Q: What are the target and the starting design, and how do they sit together?

A: The target is a DUF1918 domain-containing protein from Micrococcaceae, possibly just one domain of it: MYISNPSTPHPMLSSHLRKEVSSWRELTPGDTVVLLTSDKRNPRITGRVDAISDDGRYLWLLQDSGAGRRLFHKAEGYTTLLDARV

The starting design is an 86-residue minibinder: SPTLEEMLEEVFRRVLEANAGDPYVQKVTLQDLLNDPIFRDFLEMLRAHMAAGGSGAMSVAEIMEVIRQMMERHIRRMADEMRAAQ

Backbone model:
Amino acid sequence: MYISNPSTPHPMLSSHLRKEVSSWRELTPGDTVVLLTSDKRNPRITGRVDAISDDGRYLWLLQDSGAGRRLFHKAEGYTTLLDARV
Amino acid sequence: SPTLEEMLEEVFRRVLEANAGDPYVQKVTLQDLLNDPIFRDFLEMLRAHMAAGGSGAMSVAEIMEVIRQMMERHIRRMADEMRAAQ
Repeated sequence: MYISNPSTPHPMLSSHLRKEVSSWRELTPGDTVVLLTSDKRNPRITGRVDAISDDGRYLWLLQDSGAGRRLFHKAEGYTTLLDARV
Repeated sequence: SPTLEEMLEEVFRRVLEANAGDPYVQKVTLQDLLNDPIFRDFLEMLRAHMAAGGSGAMSVAEIMEVIRQMMERHIRRMADEMRAAQ
């Protein structure tokens, strides 16, 4: 519970190791990712990778929230965490 | 079928209408979006997709939804920047 945890601003469960990726070309369809945003209204977007453009500039996510398929541009400044668990 | 320009104009009207209660959103123009480097890169990608066609091509409805997602995000960012400058 990252927002309700006063001791840890962004706690990571020891059984869930997330790797920060610098290039979206490191991602594969089906990967689970977290996008950290600077938007206070929606600081975290979680989903499964649907597609990545060949040059890594675009990422399509199937959002866990149920809001559907969404397109992101790399230059929008997301921090991307890859969840190693399947 | 509508041209990309027709789709951009229609979706822009819809986004502004959906955000009628935010006076800073109402100050954003379509030209502001067309001058934004990230939005311009998105349009270049979208033009290439539409020109390629084929069995994996997005429908008009899918293209308009992708445009809506990108427009609303960038319009809100621009509106937030204007609001913060007050």

All structures and outcomes here come from computer prediction, with nothing measured in a lab.

The binder's helix 4 lays I38, D41, F42 and M45 against a patch formed by target R57, Y58, L71, H73, A75 and E76. Its helix 5 brings V66, Q69, M70, R73 and H74 to target W60, the strand from R69 to L71, and E76, while binder D80 reaches target R41. Each variant is compared with the incumbent, the best design so far, and every change is to the binder.

Q: What does D80E do?

A: Predicted affinity falls. D80, on helix 5, forms a salt bridge with target R41. Glutamate keeps the charge but is one carbon longer, and the variant has no reliable docking, so reach may matter as well as charge. The starting design remains the incumbent.

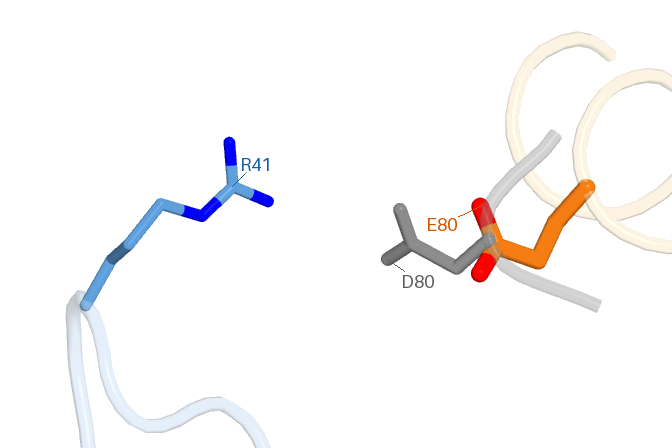
D80E beside target R41, with the old side chain gray, the new one orange and target residues blue. Here and below, any dashes link polar atoms that lie close in one sampled model; the text follows the consensus of the predictions, so the two can differ.

Q: What about V66L?

A: The predicted effect is positive, and this variant becomes the incumbent. Valine at this helix 5 position rests against target W60, whereas leucine meets target L71. The larger side chain may fill the hydrophobic space better, and leucine generally suits a helix better than valine does.

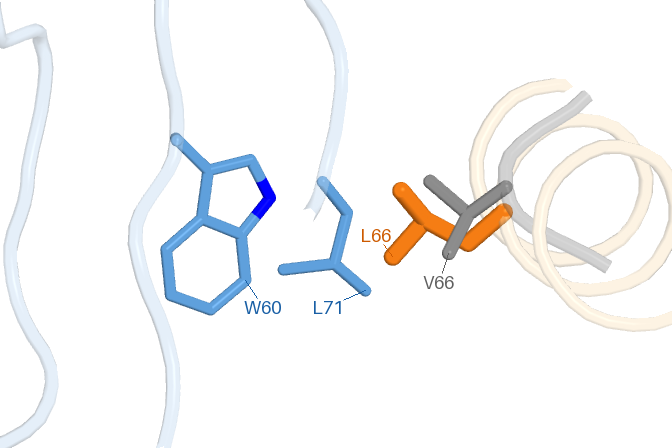
V66L with target W60 and L71.

Q: How does L34E fare?

A: It is predicted to be advantageous and is carried forward alongside V66L. Position 34 lies on helix 3, where neither leucine nor glutamate keeps a consistent hold on the target, so contacts do not explain the gain. An indirect effect on the binder's own structure is possible.

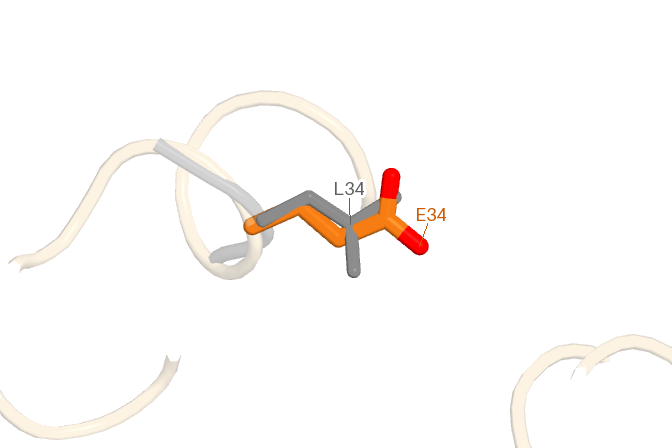
L34E, with no target residue near enough to draw.

Q: And Q69Y?

A: Predicted affinity falls sharply. Q69, on helix 5, hydrogen bonds to the backbone of target R69 and L71 and lies against target R70. A glutamine amide can both donate and accept hydrogen bonds along a strand edge. Tyrosine's bulky ring probably cannot copy that arrangement, and the complex becomes uncertain.

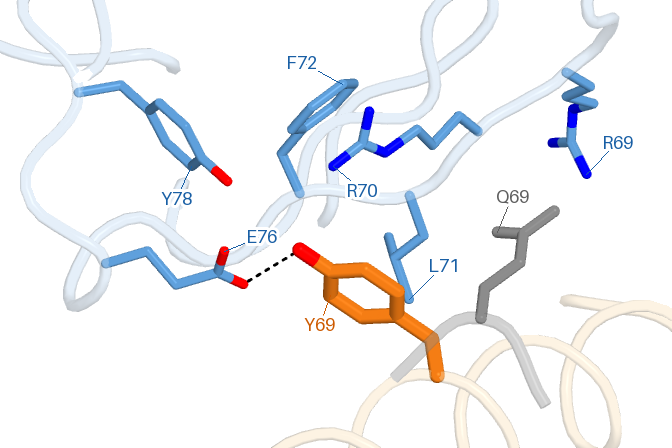
Q69Y with target residues including R69, R70 and L71.

Q: What happens with D41Y?

A: The change is predicted to be very damaging. D41, on helix 4, makes a salt bridge with target R57 and hydrogen bonds with target Y58 and H73, and its backbone also bonds to Y58. Tyrosine removes the charge and adds bulk, either of which could upset this network. No dependable binding mode emerges.

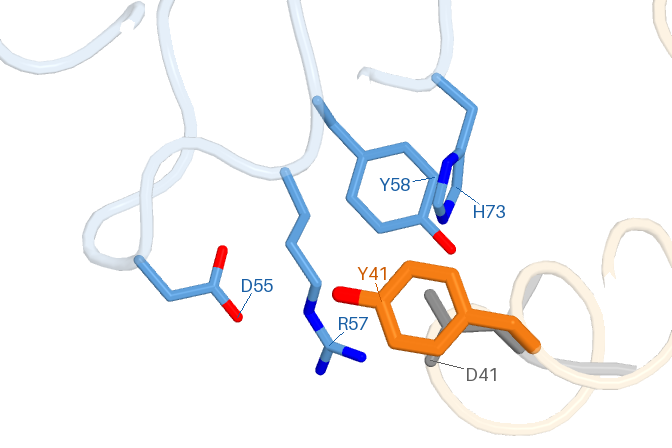
D41Y overlaid on the incumbent's pose, with target D55, R57, Y58 and H73.

Q: What is the effect of F42E?

A: The predicted effect is strongly negative. In the incumbent, F42 on helix 4 presses against target L71 and hydrogen bonds through its backbone to target Y58. Glutamate offers the same backbone, so the likely problem is a charge where a hydrophobic ring sat. The variant cannot be placed with confidence.

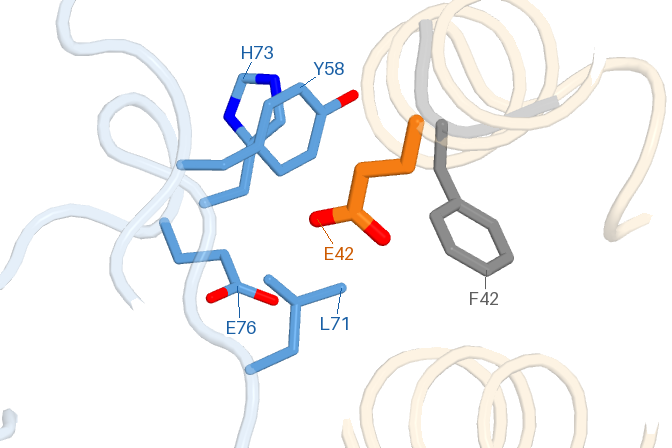
F42E overlaid on the incumbent's pose, with target Y58, L71, H73 and E76.

Q: How about R73M?

A: It is predicted to be highly harmful. Binder R73, on helix 5, lies against target E76, forms a salt bridge with it and hydrogen bonds to the backbone of target L71, despite the like charge of target R70 nearby. Methionine is long but lacks the charge and the hydrogen bond donors, which may be why its docking is unresolved.

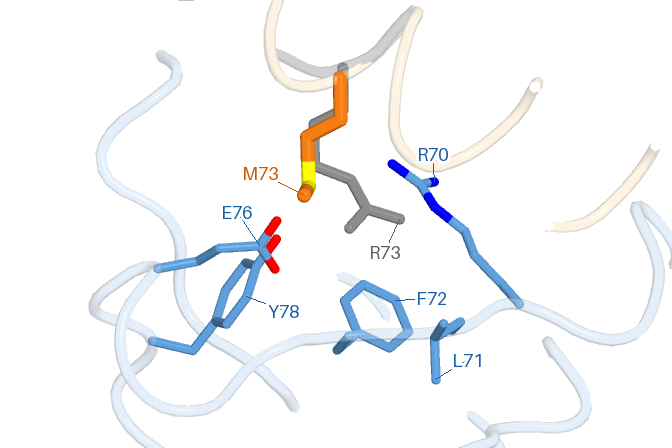
R73M overlaid on the incumbent's pose, with target residues including R70, L71 and E76.

Q: What does L66V do?

A: Predicted affinity falls, so leucine stays. With E34 present, the restored valine touches target L71 just as leucine does. Leucine's advantage therefore seems to lie in closeness of fit or helix preference, more than in which target residue it meets.

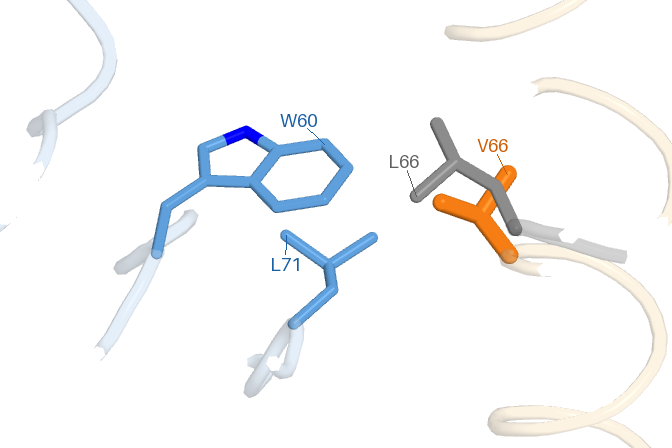
L66V with target W60 and L71.

Q: And D41Q?

A: The predicted effect is heavily negative, and the binder has no settled position. Glutamine can still form hydrogen bonds, but it is longer than aspartate and cannot make the salt bridge with target R57. Polarity alone appears insufficient here.

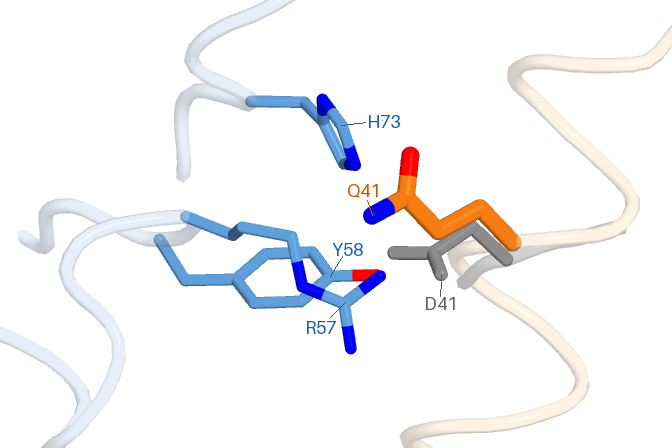
D41Q overlaid on the incumbent's pose, with target R57, Y58 and H73.

Q: How does R73K turn out?

A: Predicted affinity falls steeply. Lysine keeps the positive charge, yet yields no trustworthy arrangement of the two chains. Arginine's broad, flat guanidinium group can engage target E76 and the L71 backbone together, which a single amino group may be unable to do.

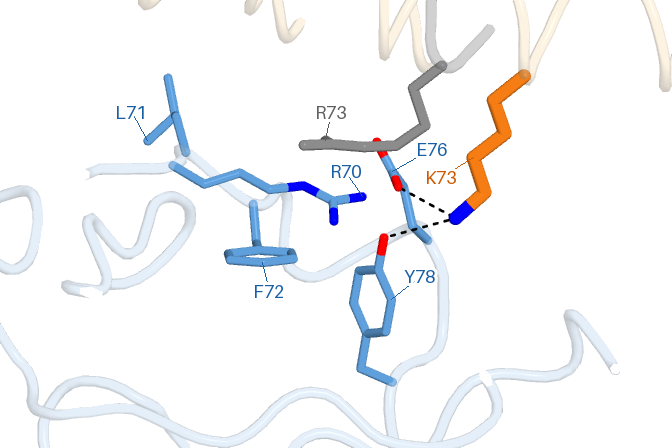
R73K with target residues including R70, L71 and E76.

Q: What about M45V?

A: This change is predicted to be severely damaging. M45, on helix 4, leans on the ring of target Y58, a pairing that suits a flexible, sulfur-bearing side chain. Valine is shorter and branches near the backbone, so it may fit that ring poorly. Where the variant sits is unclear.

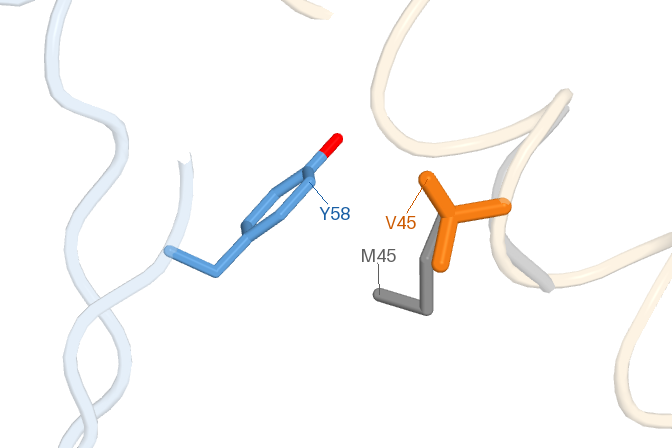
M45V overlaid on the incumbent's pose, with target Y58.

Q: What comes of R73H?

A: There is a large fall in predicted affinity. The new histidine touches and hydrogen bonds to target E76, but the salt bridge and the bond to the target L71 backbone are gone. Binder H74 also loses its hold on E76. A shorter, mostly neutral ring seems to do only part of arginine's job.

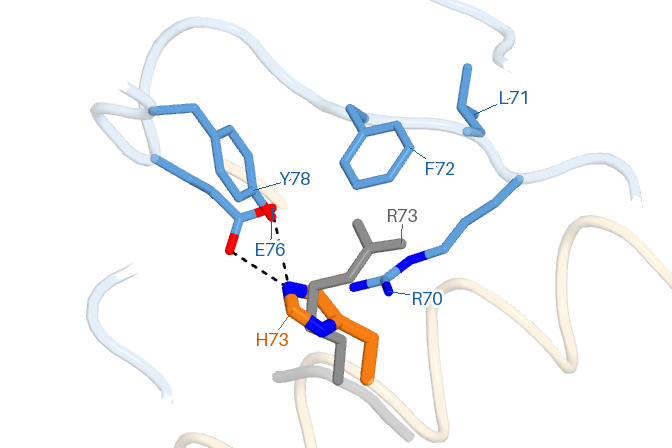
R73H with target residues including R70, L71 and E76.

Q: And R73T?

A: It is predicted to be very harmful. Threonine only grazes target R70 and E76, making neither the salt bridge nor the backbone hydrogen bond. Relief from the like charge of R70 apparently cannot offset those losses.

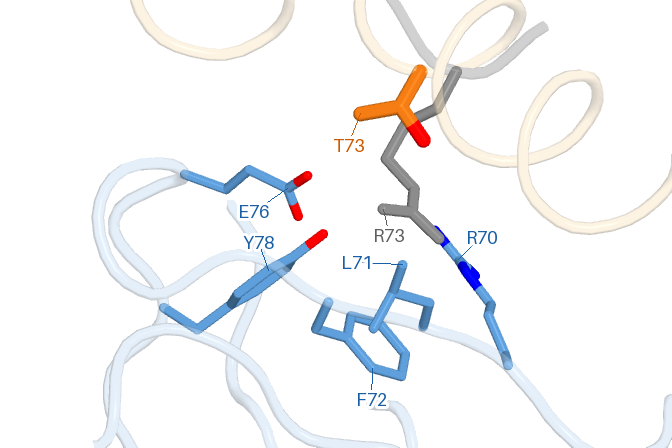
R73T with target residues including R70, L71 and E76.

Q: What does D41N do?

A: Predicted affinity falls a long way, and no convincing complex forms. Asparagine is almost the same size and shape as aspartate, but neutral. Taken with tyrosine and glutamine, this suggests that the site depends on a carboxylate, pairing with target R57 and accepting hydrogen bonds from target Y58 and H73.

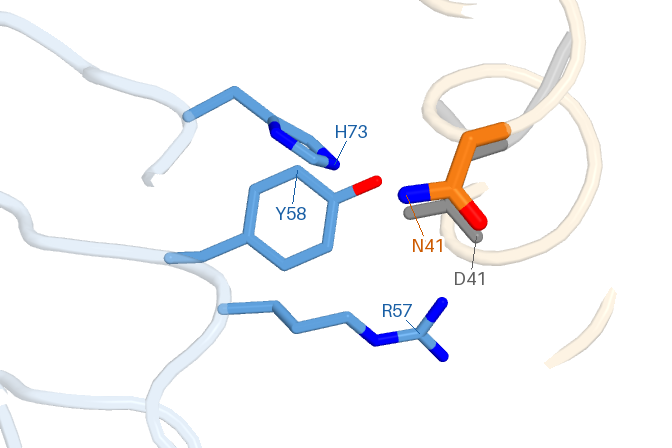
D41N overlaid on the incumbent's pose, with target R57, Y58 and H73.

Q: How does H74Y fare?

A: The predicted effect is negative. H74, on helix 5, rests against target E76 and hydrogen bonds to it. Tyrosine does both too, and binder M45 gains contact with target W60, so the contacts give no clear reason for the decline.

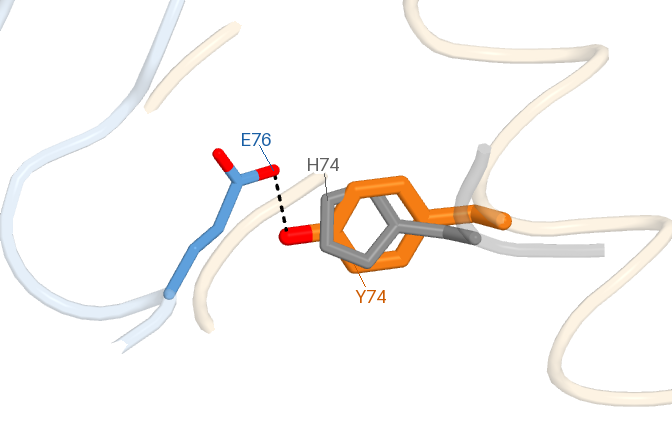
H74Y with target E76.

Q: What happens with M45L?

A: It is predicted to be badly damaging, leaving the docking in doubt. Leucine is hydrophobic and close to methionine in size, but like valine it is branched and lacks sulfur. Both results suggest that the surface of target Y58 suits methionine's slender, flexible chain in particular.

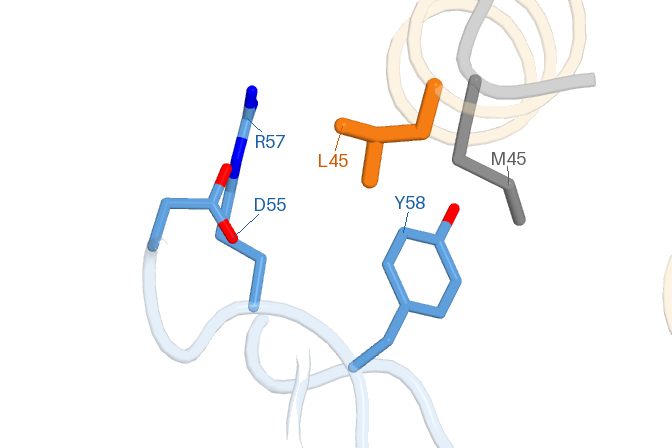
M45L with target D55, R57 and Y58.

Q: What about H74L?

A: Predicted affinity rises, and the change joins L34E and V66L in the incumbent. Leucine gives up histidine's hydrogen bond and contact with target E76 and has no lasting target partner. Meanwhile binder R73 gains a hydrogen bond to target Y78 and no longer lies against E76, though their salt bridge persists. Leucine may let the arginine settle better, or may steady the helix.

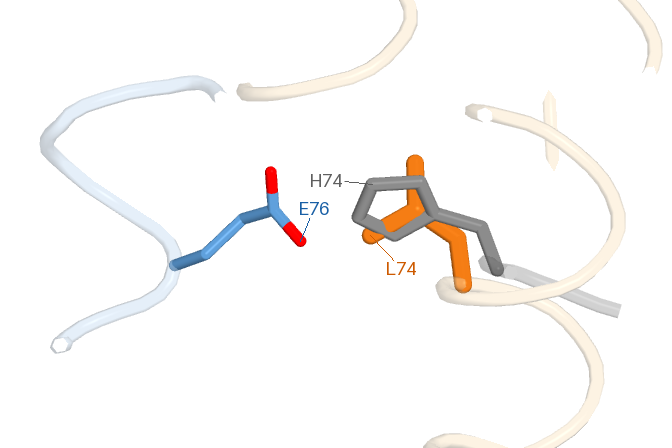
H74L with target E76.

Q: And R73E?

A: The predicted effect is strongly negative. The incumbent's arginine now touches target F72 as well as bonding to target E76, Y78 and the L71 backbone. Glutamate could in principle pair with target R70, but it would repel E76 and cannot donate a hydrogen bond to the backbone. The variant finds no reliable placement.

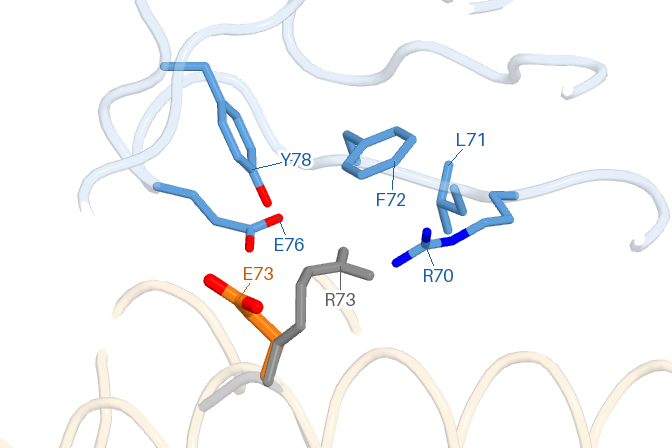
R73E overlaid on the incumbent's pose, with target R70, L71, F72, E76 and Y78.

Q: What does I38P do?

A: It is predicted to be highly harmful. I38, on helix 4, nestles against target H73, A75 and E76. Proline offers less hydrophobic surface and may distort the helix that also carries D41, F42 and M45. The modelled complex is too uncertain to separate these explanations.

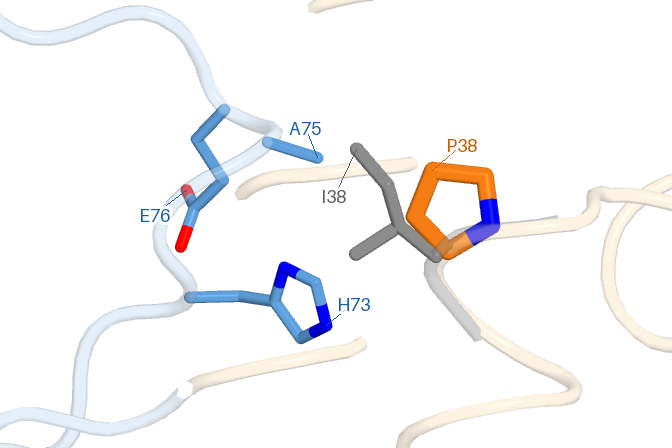
I38P overlaid on the incumbent's pose, with target H73, A75 and E76.

Q: Which design is best overall?

A: The one carrying L34E/V66L/H74L, whose predicted affinity is far above that of the start and whose interface is confidently modelled. Its sequence is: SPTLEEMLEEVFRRVLEANAGDPYVQKVTLQDLENDPIFRDFLEMLRAHMAAGGSGAMSVAEIMELIRQMMERLIRRMADEMRAAQ

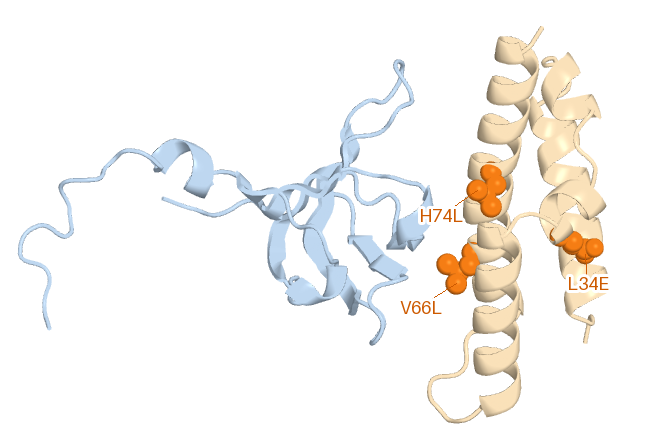
The whole final complex, target pale blue and binder pale orange, with side chains that differ from the start as orange spheres.

Q: What does this target want from a binder?

A: On helix 4, the predictions favor aspartate at 41 for target R57, Y58 and H73, with hydrophobic residues around it: isoleucine at 38 against target H73, A75 and E76, phenylalanine at 42 against target L71, and methionine at 45 against target Y58.

On helix 5, they favor leucine over valine at 66, glutamine at 69 to bond with the target strand's backbone, and arginine at 73 to link that backbone with target E76 and Y78. Glutamate at 34 and leucine at 74 are also preferred, apparently for indirect reasons, and aspartate is preferred to glutamate at 80.

They argue against proline at 38, a neutral residue at 41, a negative charge at 42, branched side chains at 45, and tyrosine at 69 or 74. Every replacement tried for arginine at 73 is heavily disfavored. Even close substitutes such as D41N, M45L and R73K bring large predicted losses, so these positions seem to need both the shape and the chemistry they already have.